Side-chain swaps in a nanobody modelled against an AbrB family regulator

The target was an AbrB family transcriptional regulator from Thermoprotei, possibly a single domain of the protein.

Target sequence: MYNLDMASGISRVRRVRRSMVITKLPYVTKIYINYQVLIPASLVKALNIENVWYADITIEYFGQEITLERVKLLRTRNTASRQFTIPKEVREKYGIKPLDEIKIKAIVPVE

Starting nanobody (VHH): QVQLVESGGGLVQAGGSLRLSCTASGYTSGIGIMAWYRQAPGKERELVAAIDRNGYTYYADSVKGRFTISRDNTKNTVSLQMDSLKPEDTAVYYCNADYVYGGIVAPPPFWGQGTQVTVSS

A model of the two together, with the target as the first chain:
């Protein structure tokens, strides 16, 4: 996965501004080309889910609300960020493609 | 700003090959994903292939095994080698460049103007 922690990439701004840090739900993001979705470290910390391994995640995709049940929150190396994979059955059912936008509406820890 | 310029489209007979190229210029240092989309008349734009900075690729099922995406990070160029072309591949092909995903609010992706590919039977 491309390094999503880099403070770069905005053509008009040489440094990431604090207003661009995601600390609350909902947030809009894109599905990575391997069907993984990043939960940024700033949000993981804000939601106090650093010790959570599984969650129910509610997304909105082209106006449809979809709950992903008991998805694993994958660790990334040397960061508090997490990733989750859009389950195959869900992406096939709803026609979800890489680089599509989704809105993450809820992240609810489960055990 | 980033500008994307596509080249390499044209008319080709079924079974033939074309190579599309796209070069990004401007503030390109943050581009993480480069991709090709296509749009046929009366259809919605669809993702064809994508490649990240590390060379990880995605292909739509309809083009797997026939198309190869590649990227030159030094020149900020993405290419699409299209082999075994079919009439169904006829479309305007658009280059796309996208910044960082996830934890940083990313700017909108950049799009090229498109290049026509026409595959005759």
């Amino acid at each position: 996965m491309y390094n999503l922690d880099m403070a770069s990439g905005i053509s008009r701004v040489r440094r990431v501004r604090r207003s661009m840090v995601i600390t609350k739900l909902p947030y809009v993001t894109k599905i990575y080309i391997n069907y993984q979705v990043l939960i940024p470290a700033s949000l993981v910390k804000a939601l106090n889910i650093e010790n959570v391994w599984y969650a129910d995640i509610t997304i909105e995709y082209f106006g449809q609300e979809i709950t992903l049940e008991r998805v694993k929150l994958l660790r990334t190396r040397n960061t508090a960020s997490r990733q989750f994979t859009i389950p195959k059955e869900v992406r096939e059912k709803y026609g979800i493609k890489p680089l599509d936008e989704i809105k993450i509406k809820a992240i609810v820890p489960v055990e | 700003q980033v500008q994307l310029v596509e080249s390499g489209g044209g008319l080709v007979q079924a079974g033939g090959s074309l190579r599309l190229s796209c070069t990004a210029s401007g503030y390109t240092s943050g581009i993480g994903i480069m991709a090709w989309y296509r749009q046929a008349p009366g259809k919605e734009r669809e993702l064809v292939a994508a490649i990240d900075r590390n060379g990880y690729t995605y292909y739509a099922d309809s083009v797997k095994g026939r198309f190869t995406i590649s990227r030159d990070n030094t020149k900020n160029t993405v290419s699409l080698q299209m082999d075994s072309l079919k009439p169904e591949d006829t479309a305007v092909y658009y280059c796309n460049a996208d910044y960082v995903y996830g934890g940083i609010v990313a700017p909108p992706p950049f799009w090229g103007q498109g290049t026509q590919v026409t595959v005759s039977s």

The site combined strand residues, including target K30, Y32, Y35, L38, L99 and E101, with loop residues such as target I33, N34, K97 and P98. All structures and binding effects described here were computed, and none was measured. Numbering is sequential along each chain rather than by an antibody scheme, and residues belong to the binder unless marked as the target's. Each round altered the best design so far, the incumbent, and was compared with it.

Round 1. With A50Y in CDR2 and I104N in CDR3, predicted affinity fell sharply. A50 had grazed target I33 and L99, and I104 had rested on target V16, but the variant could not be placed reliably. Tyrosine may have crowded that hydrophobic patch, or asparagine may have given up useful nonpolar contact.

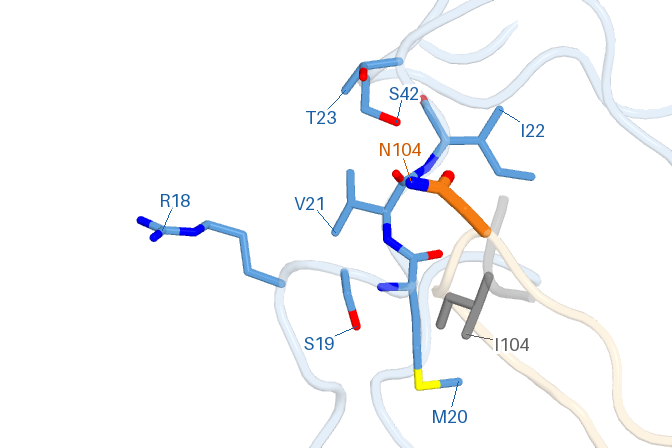
I104N near target S19, M20 and V21, with the variant overlaid on the earlier pose (old side chain gray, new one orange, target residues blue). Dashes in these pictures mark polar contacts in a single prediction; the description keeps to bonds found in a majority of the models.

Round 2. The CDR3 swaps Y101N and G102E ranked worse. The ring of Y101 had lain against target Y32, whereas asparagine found no steady partner. In a shifted pose, E102 only brushed target L38 and lacked the backbone hydrogen bond that glycine had made to target T29. Either loss could have mattered.

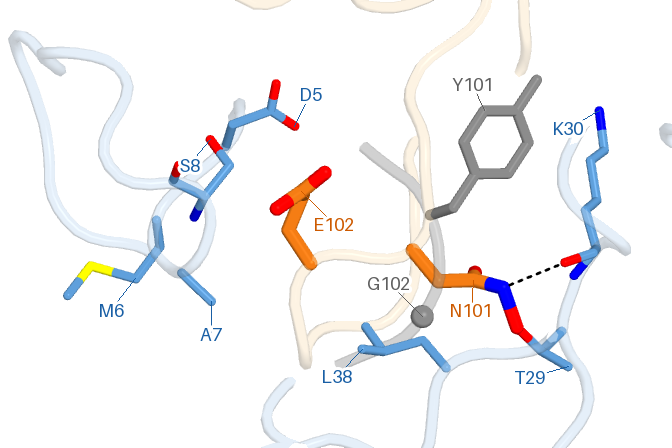
Y101N and G102E with target T29, K30 and L38.

Round 3. Y56F in CDR2 and G102S in CDR3 were predicted to be tolerated, with no gain to carry forward. Phenylalanine kept the tyrosine's contacts with target I33 and N34, suggesting that the hydroxyl was dispensable. As the pose shifted, position 102 traded its bond to target T29 for packing on target L38, and V100 reached target Y32.

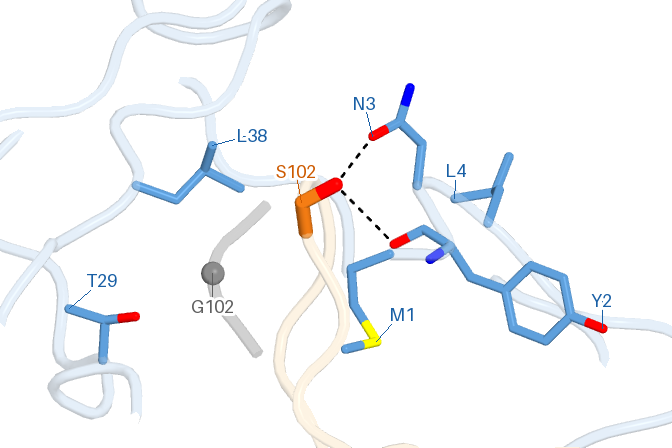
G102S with target Y2, T29 and L38.

Round 4. A50V, together with Y99F in CDR3, was predicted to be severely damaging. No dependable pose emerged. Y99 had lacked a steady target contact, while A50 lay beside target I33 and L99. Even valine may have been too bulky there, although an indirect effect of Y99F could not be excluded.

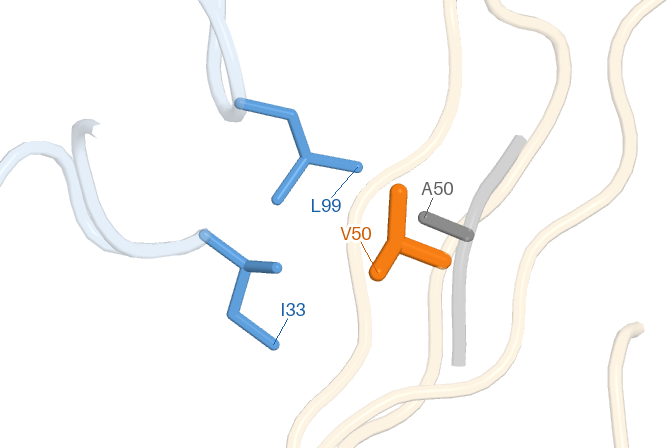
A50V with target I33 and L99.

Round 5. The variant carrying Y58R in CDR2 and D98M in CDR3 ranked far worse. Y58 had packed against target P98, and D98 had formed a salt bridge with target K30. The swaps removed both a ring suited to stacking on proline and a charge complementary to lysine, and the complex could no longer be modelled with confidence.

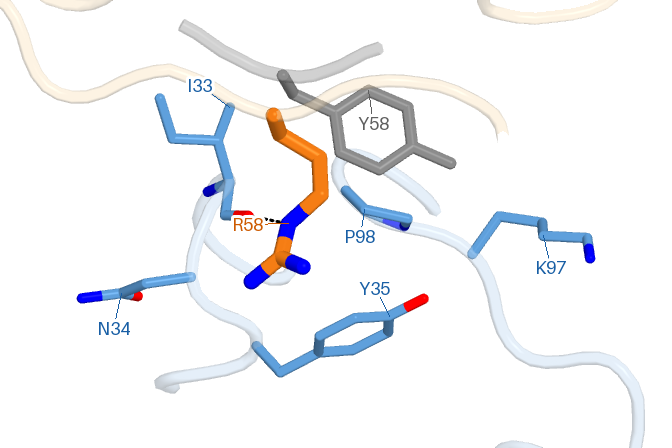
Y58R with target Y35, K97 and P98.

Round 6. Predicted affinity dropped steeply with D52T in CDR2 and Y101F in CDR3. Threonine still touched target Y32 and I33 but lacked the aspartate's hydrogen bond to that tyrosine. F101 also stayed against target Y32, while binder I33 lost contact with it as the pose shifted. The missing hydrogen bond was a plausible cause, though not an isolated one.

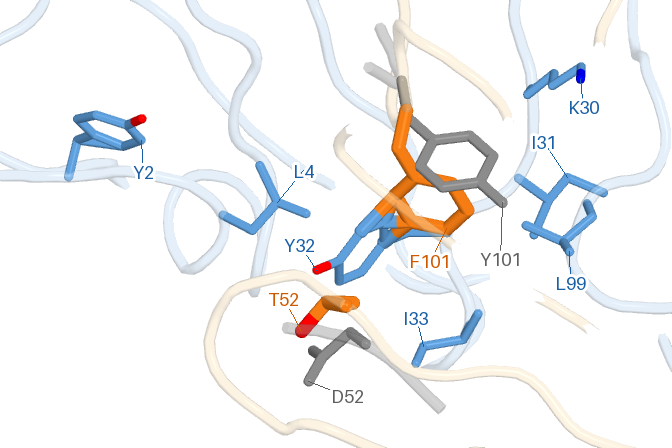
D52T and Y101F with target K30, Y32 and I33.

Round 7. A50Q, paired with P107L in CDR3, ranked far below the incumbent. P107 had made no lasting target contact, and the variant had no trustworthy pose. Aromatic, branched and polar replacements for A50 had now all accompanied this result, suggesting little room beside target I33 and L99, although each had come with another swap.

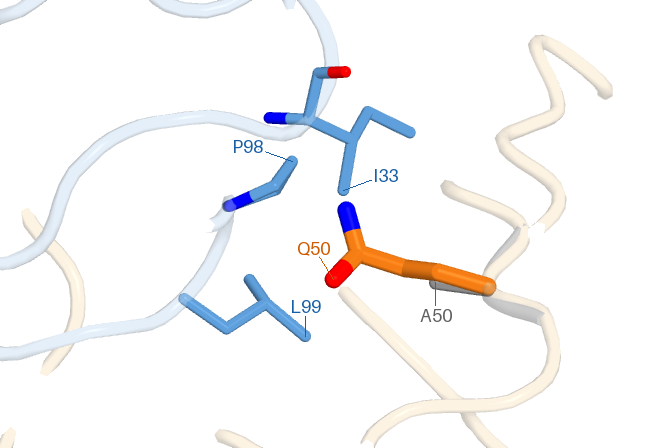
A50Q with target I33, P98 and L99, the variant overlaid on the earlier pose.

Round 8. With V105I and P107R, both in CDR3, predicted affinity rose greatly, and the variant became the incumbent. V105 had rested on target M20; in the shifted pose, isoleucine packed against target K30 and Y32. Arginine formed a salt bridge with target E101, where proline had had no steady partner. Nonpolar packing and charge pairing on the strands probably outweighed the loss of D52's packing against target Y32, but the two swaps were not tested separately.

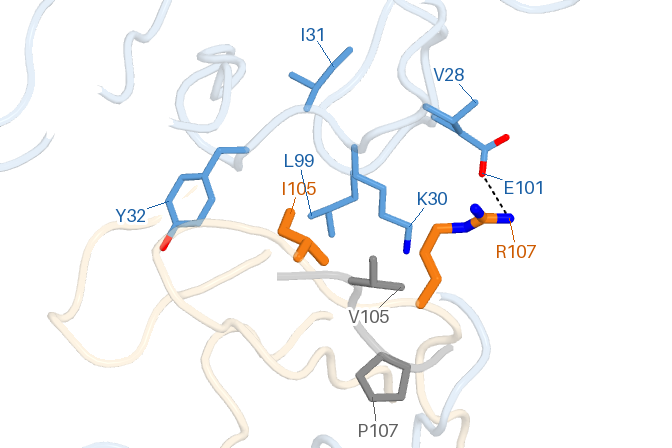
V105I and P107R with target K30, Y32 and E101, the old binder overlaid on the new pose.

Round 9. I51V in CDR2 and I105L in CDR3 were predicted to be damaging. Position 51 grazed target I33 before and after. Leucine, however, left target K30 and Y32 and only skimmed target S19 and M20, suggesting that shape mattered as well as hydrophobicity. The shifted pose added packing of D98 on target K30 and Y101 on target Y32, but parted D52 from target I33 and I104 from target L38.

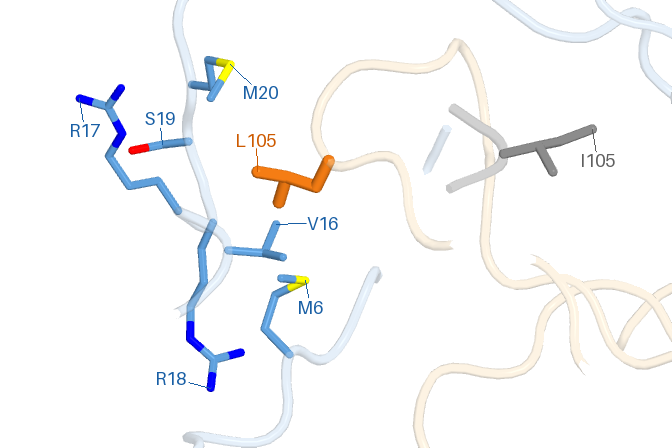
I105L with target R18, S19 and M20, the old binder overlaid on the new pose.

Round 10. R53V in CDR2 and D98Y in CDR3 left predicted affinity about level, and the incumbent stayed. Neither residue at position 53 engaged the target steadily. Y98 replaced the salt bridge to target K30 with packing on target K30 and L99, and A50 settled against target I33. Nonpolar contact apparently could stand in for the charge pair.

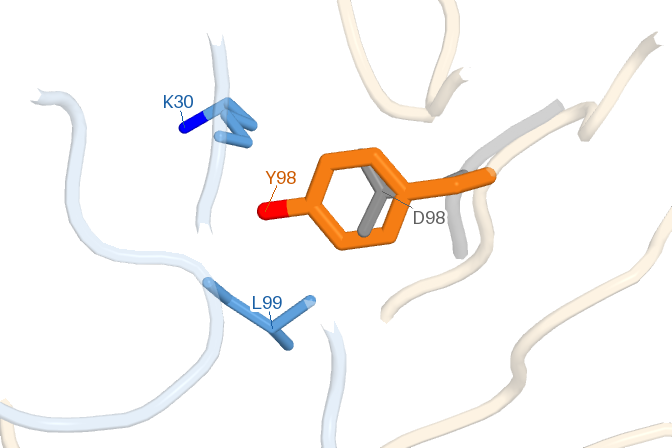
D98Y with target K30 and L99.

Round 11. G30F in CDR1 and Y58R in CDR2 ranked far worse. Position 30 had no stable contact in either form. Y58 had packed on target Y35 and P98; in a different pose, arginine touched target L99 and paired with target D100, but lay near the like charge of target K97. Repulsion and lost ring packing may have outweighed the new salt bridge, consistent with round 5.

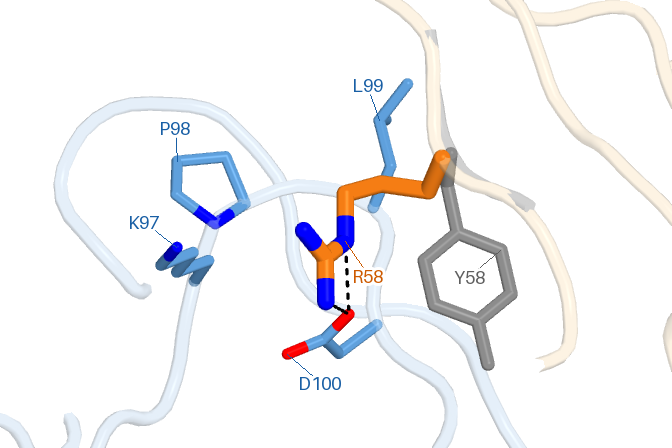
Y58R with target K97, P98, L99 and D100, the old binder overlaid on the new pose.

Round 12. Predicted affinity fell with the CDR3 swaps G102F and I105T. Phenylalanine, like glycine, merely brushed target L38. The pose shifted, and threonine kept only a glancing contact with target K30, where isoleucine had packed on target K30 and Y32. A smaller, more polar side chain probably covered this surface less well.

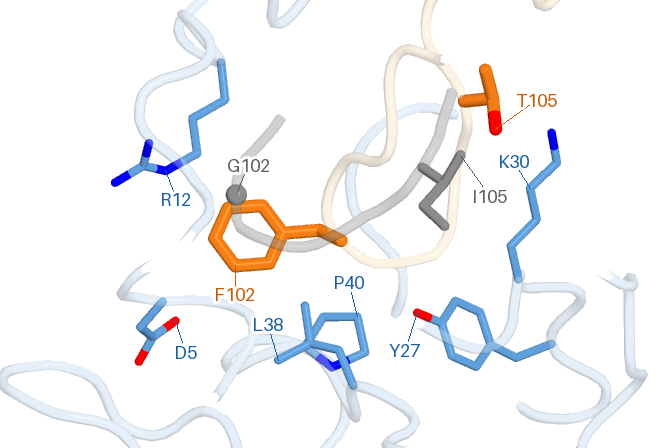
I105T and G102F with target K30, L38 and P40, the old binder overlaid on the new pose.

Round 13. D52I in CDR2 and P109M in CDR3 were predicted to be highly damaging. D52 had hydrogen-bonded to target Y32 and packed on target I33, whereas P109 had only grazed target K30. The variant's placement was uncertain, but isoleucine cannot accept that hydrogen bond, and round 6 had also pointed to its importance.

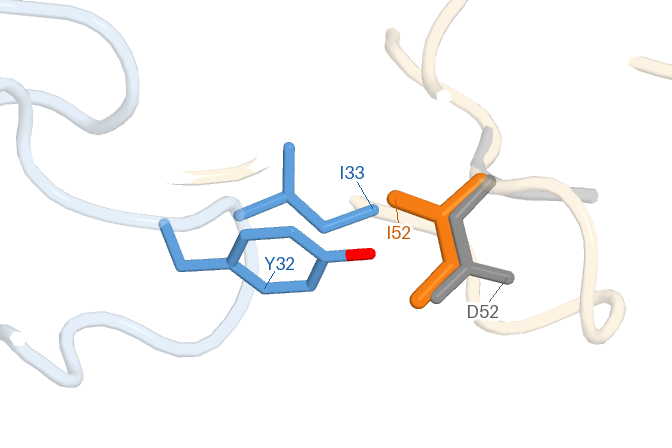
D52I with target Y32 and I33, the variant overlaid on the earlier pose.

Round 14. S29R in CDR1 and Y101F in CDR3 brought a large fall in predicted affinity. Position 29 remained without a steady partner, and position 101 lost a faint contact with target M20, too little to explain the result. The pose also shifted: G103 and I105 engaged target T29, while L47, I104 and I105 left target L99, L38 and Y32, respectively. Which swap caused this was unclear.

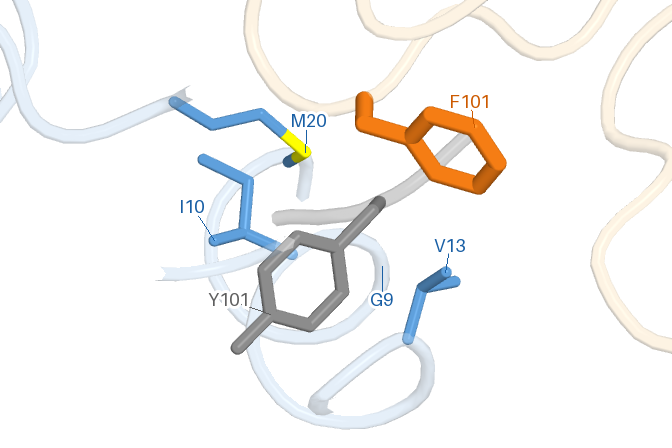
Y101F with target I10, V13 and M20, the old binder overlaid on the new pose.

Round 15. The pairing of I51F in CDR2 with Y99T in CDR3 ranked much worse. Position 51 still grazed target I33 and position 99 still had no consistent partner, so their own contacts offered no explanation. They may have supported the loops, since the shifted pose separated Y58 from target Y35 and I105 from target Y32.

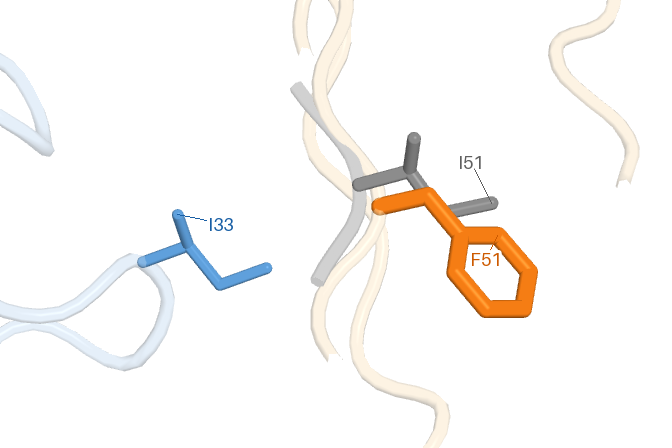
I51F with target I33.

Round 16. The CDR1 swaps Y27F and I33Y lowered predicted affinity. Position 27 made no steady contact either way. Binder I33 had packed against target Y32, I33 and L99, but the bulkier tyrosine kept only the leucine, suggesting a poorer fit. In the shifted pose, A50 met target I33 and Y101 met target Y32 and I33. However, Y56 left target I33, D52 lost its hydrogen bond to target Y32, and D98 lost its salt bridge to target K30.

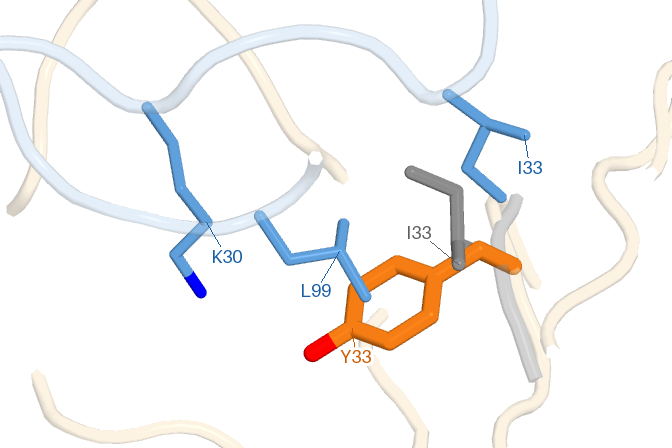
I33Y with target K30, I33 and L99, the old binder overlaid on the new pose.

Round 17. Y56L in CDR2 and D98H in CDR3 were predicted to be advantageous, and both entered the incumbent. Leucine kept the tyrosine's contacts with target I33 and N34 and added target Y32. Histidine exchanged the salt bridge to target K30 for a hydrogen bond, while packing on target K30 and L99. With the pose shifted, A50 met target I33 and D52 packed on target Y32 again, although L47 left target L99. Fuller coverage of this patch may explain the gain, which could not be assigned to either swap alone.

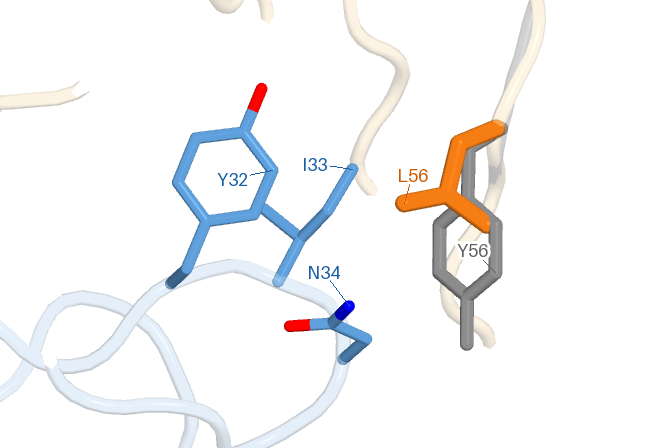
Y56L with target Y32, I33 and N34.

Round 18. The CDR3 swaps R107A and P109E ranked about equally with the incumbent and were not kept. Alanine gave up the arginine's packing on target K30 and E101 and its salt bridge to the latter. E109 formed a salt bridge with target K30, which proline had barely reached, while H98 lost its hydrogen bond to that lysine. One charge pair may have compensated for the other.

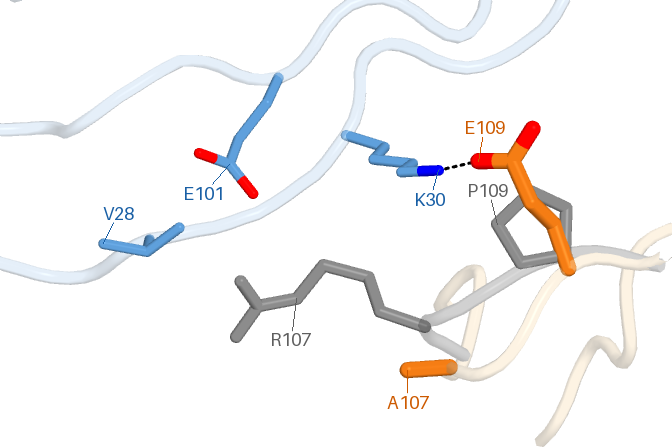
R107A and P109E with target V28, K30 and E101.

The best design overall came from round 17 and carried Y56L, D98H, V105I and P107R. It ranked far better than the start and had a confidently predicted interface, though whether it really binds remained unknown.

Final sequence: QVQLVESGGGLVQAGGSLRLSCTASGYTSGIGIMAWYRQAPGKERELVAAIDRNGLTYYADSVKGRFTISRDNTKNTVSLQMDSLKPEDTAVYYCNAHYVYGGIIARPPFWGQGTQVTVSS

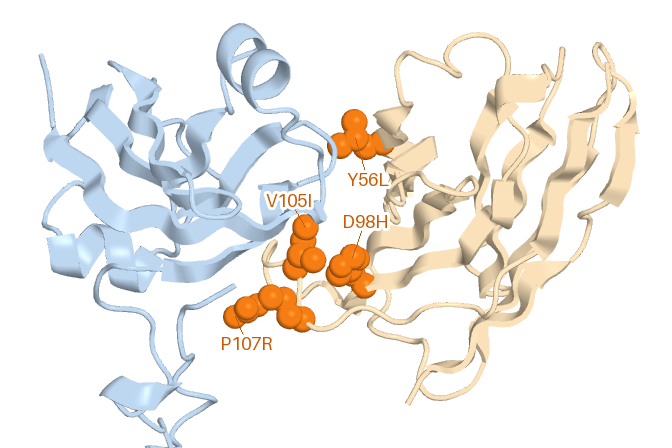
The whole final complex, with the target pale blue, the binder pale orange and side chains that differ from the start as orange spheres.

The predictions favored close nonpolar coverage of target Y32, I33 and L99, supplied by isoleucine at binder position 33, a small alanine at 50 and leucine at 56, with framework Y37 and L47 against target L99 and P98. They also favored aspartate at 52 to hydrogen-bond with target Y32, and tyrosine at 58 against target Y35 and P98. In CDR3, the preferred combination was isoleucine at 105 across target K30 and Y32, histidine at 98 for both packing and hydrogen bonding at target K30, and arginine at 107 facing target E101. I104 against target L38 and a backbone hydrogen bond from G102 to target Y2 completed the interface. Individual salt bridges appeared replaceable when other contacts took over.

The predictions argued against enlarging positions 33 or 50, removing the carboxylate at 52, placing arginine at 58 near target K97, and putting leucine or threonine at 105. Variants that altered I51, Y99 or Y101 also ranked worse, although these residues made little or no contact in the final model. Because every swap was tested with a partner, these preferences remained inferences about individual positions.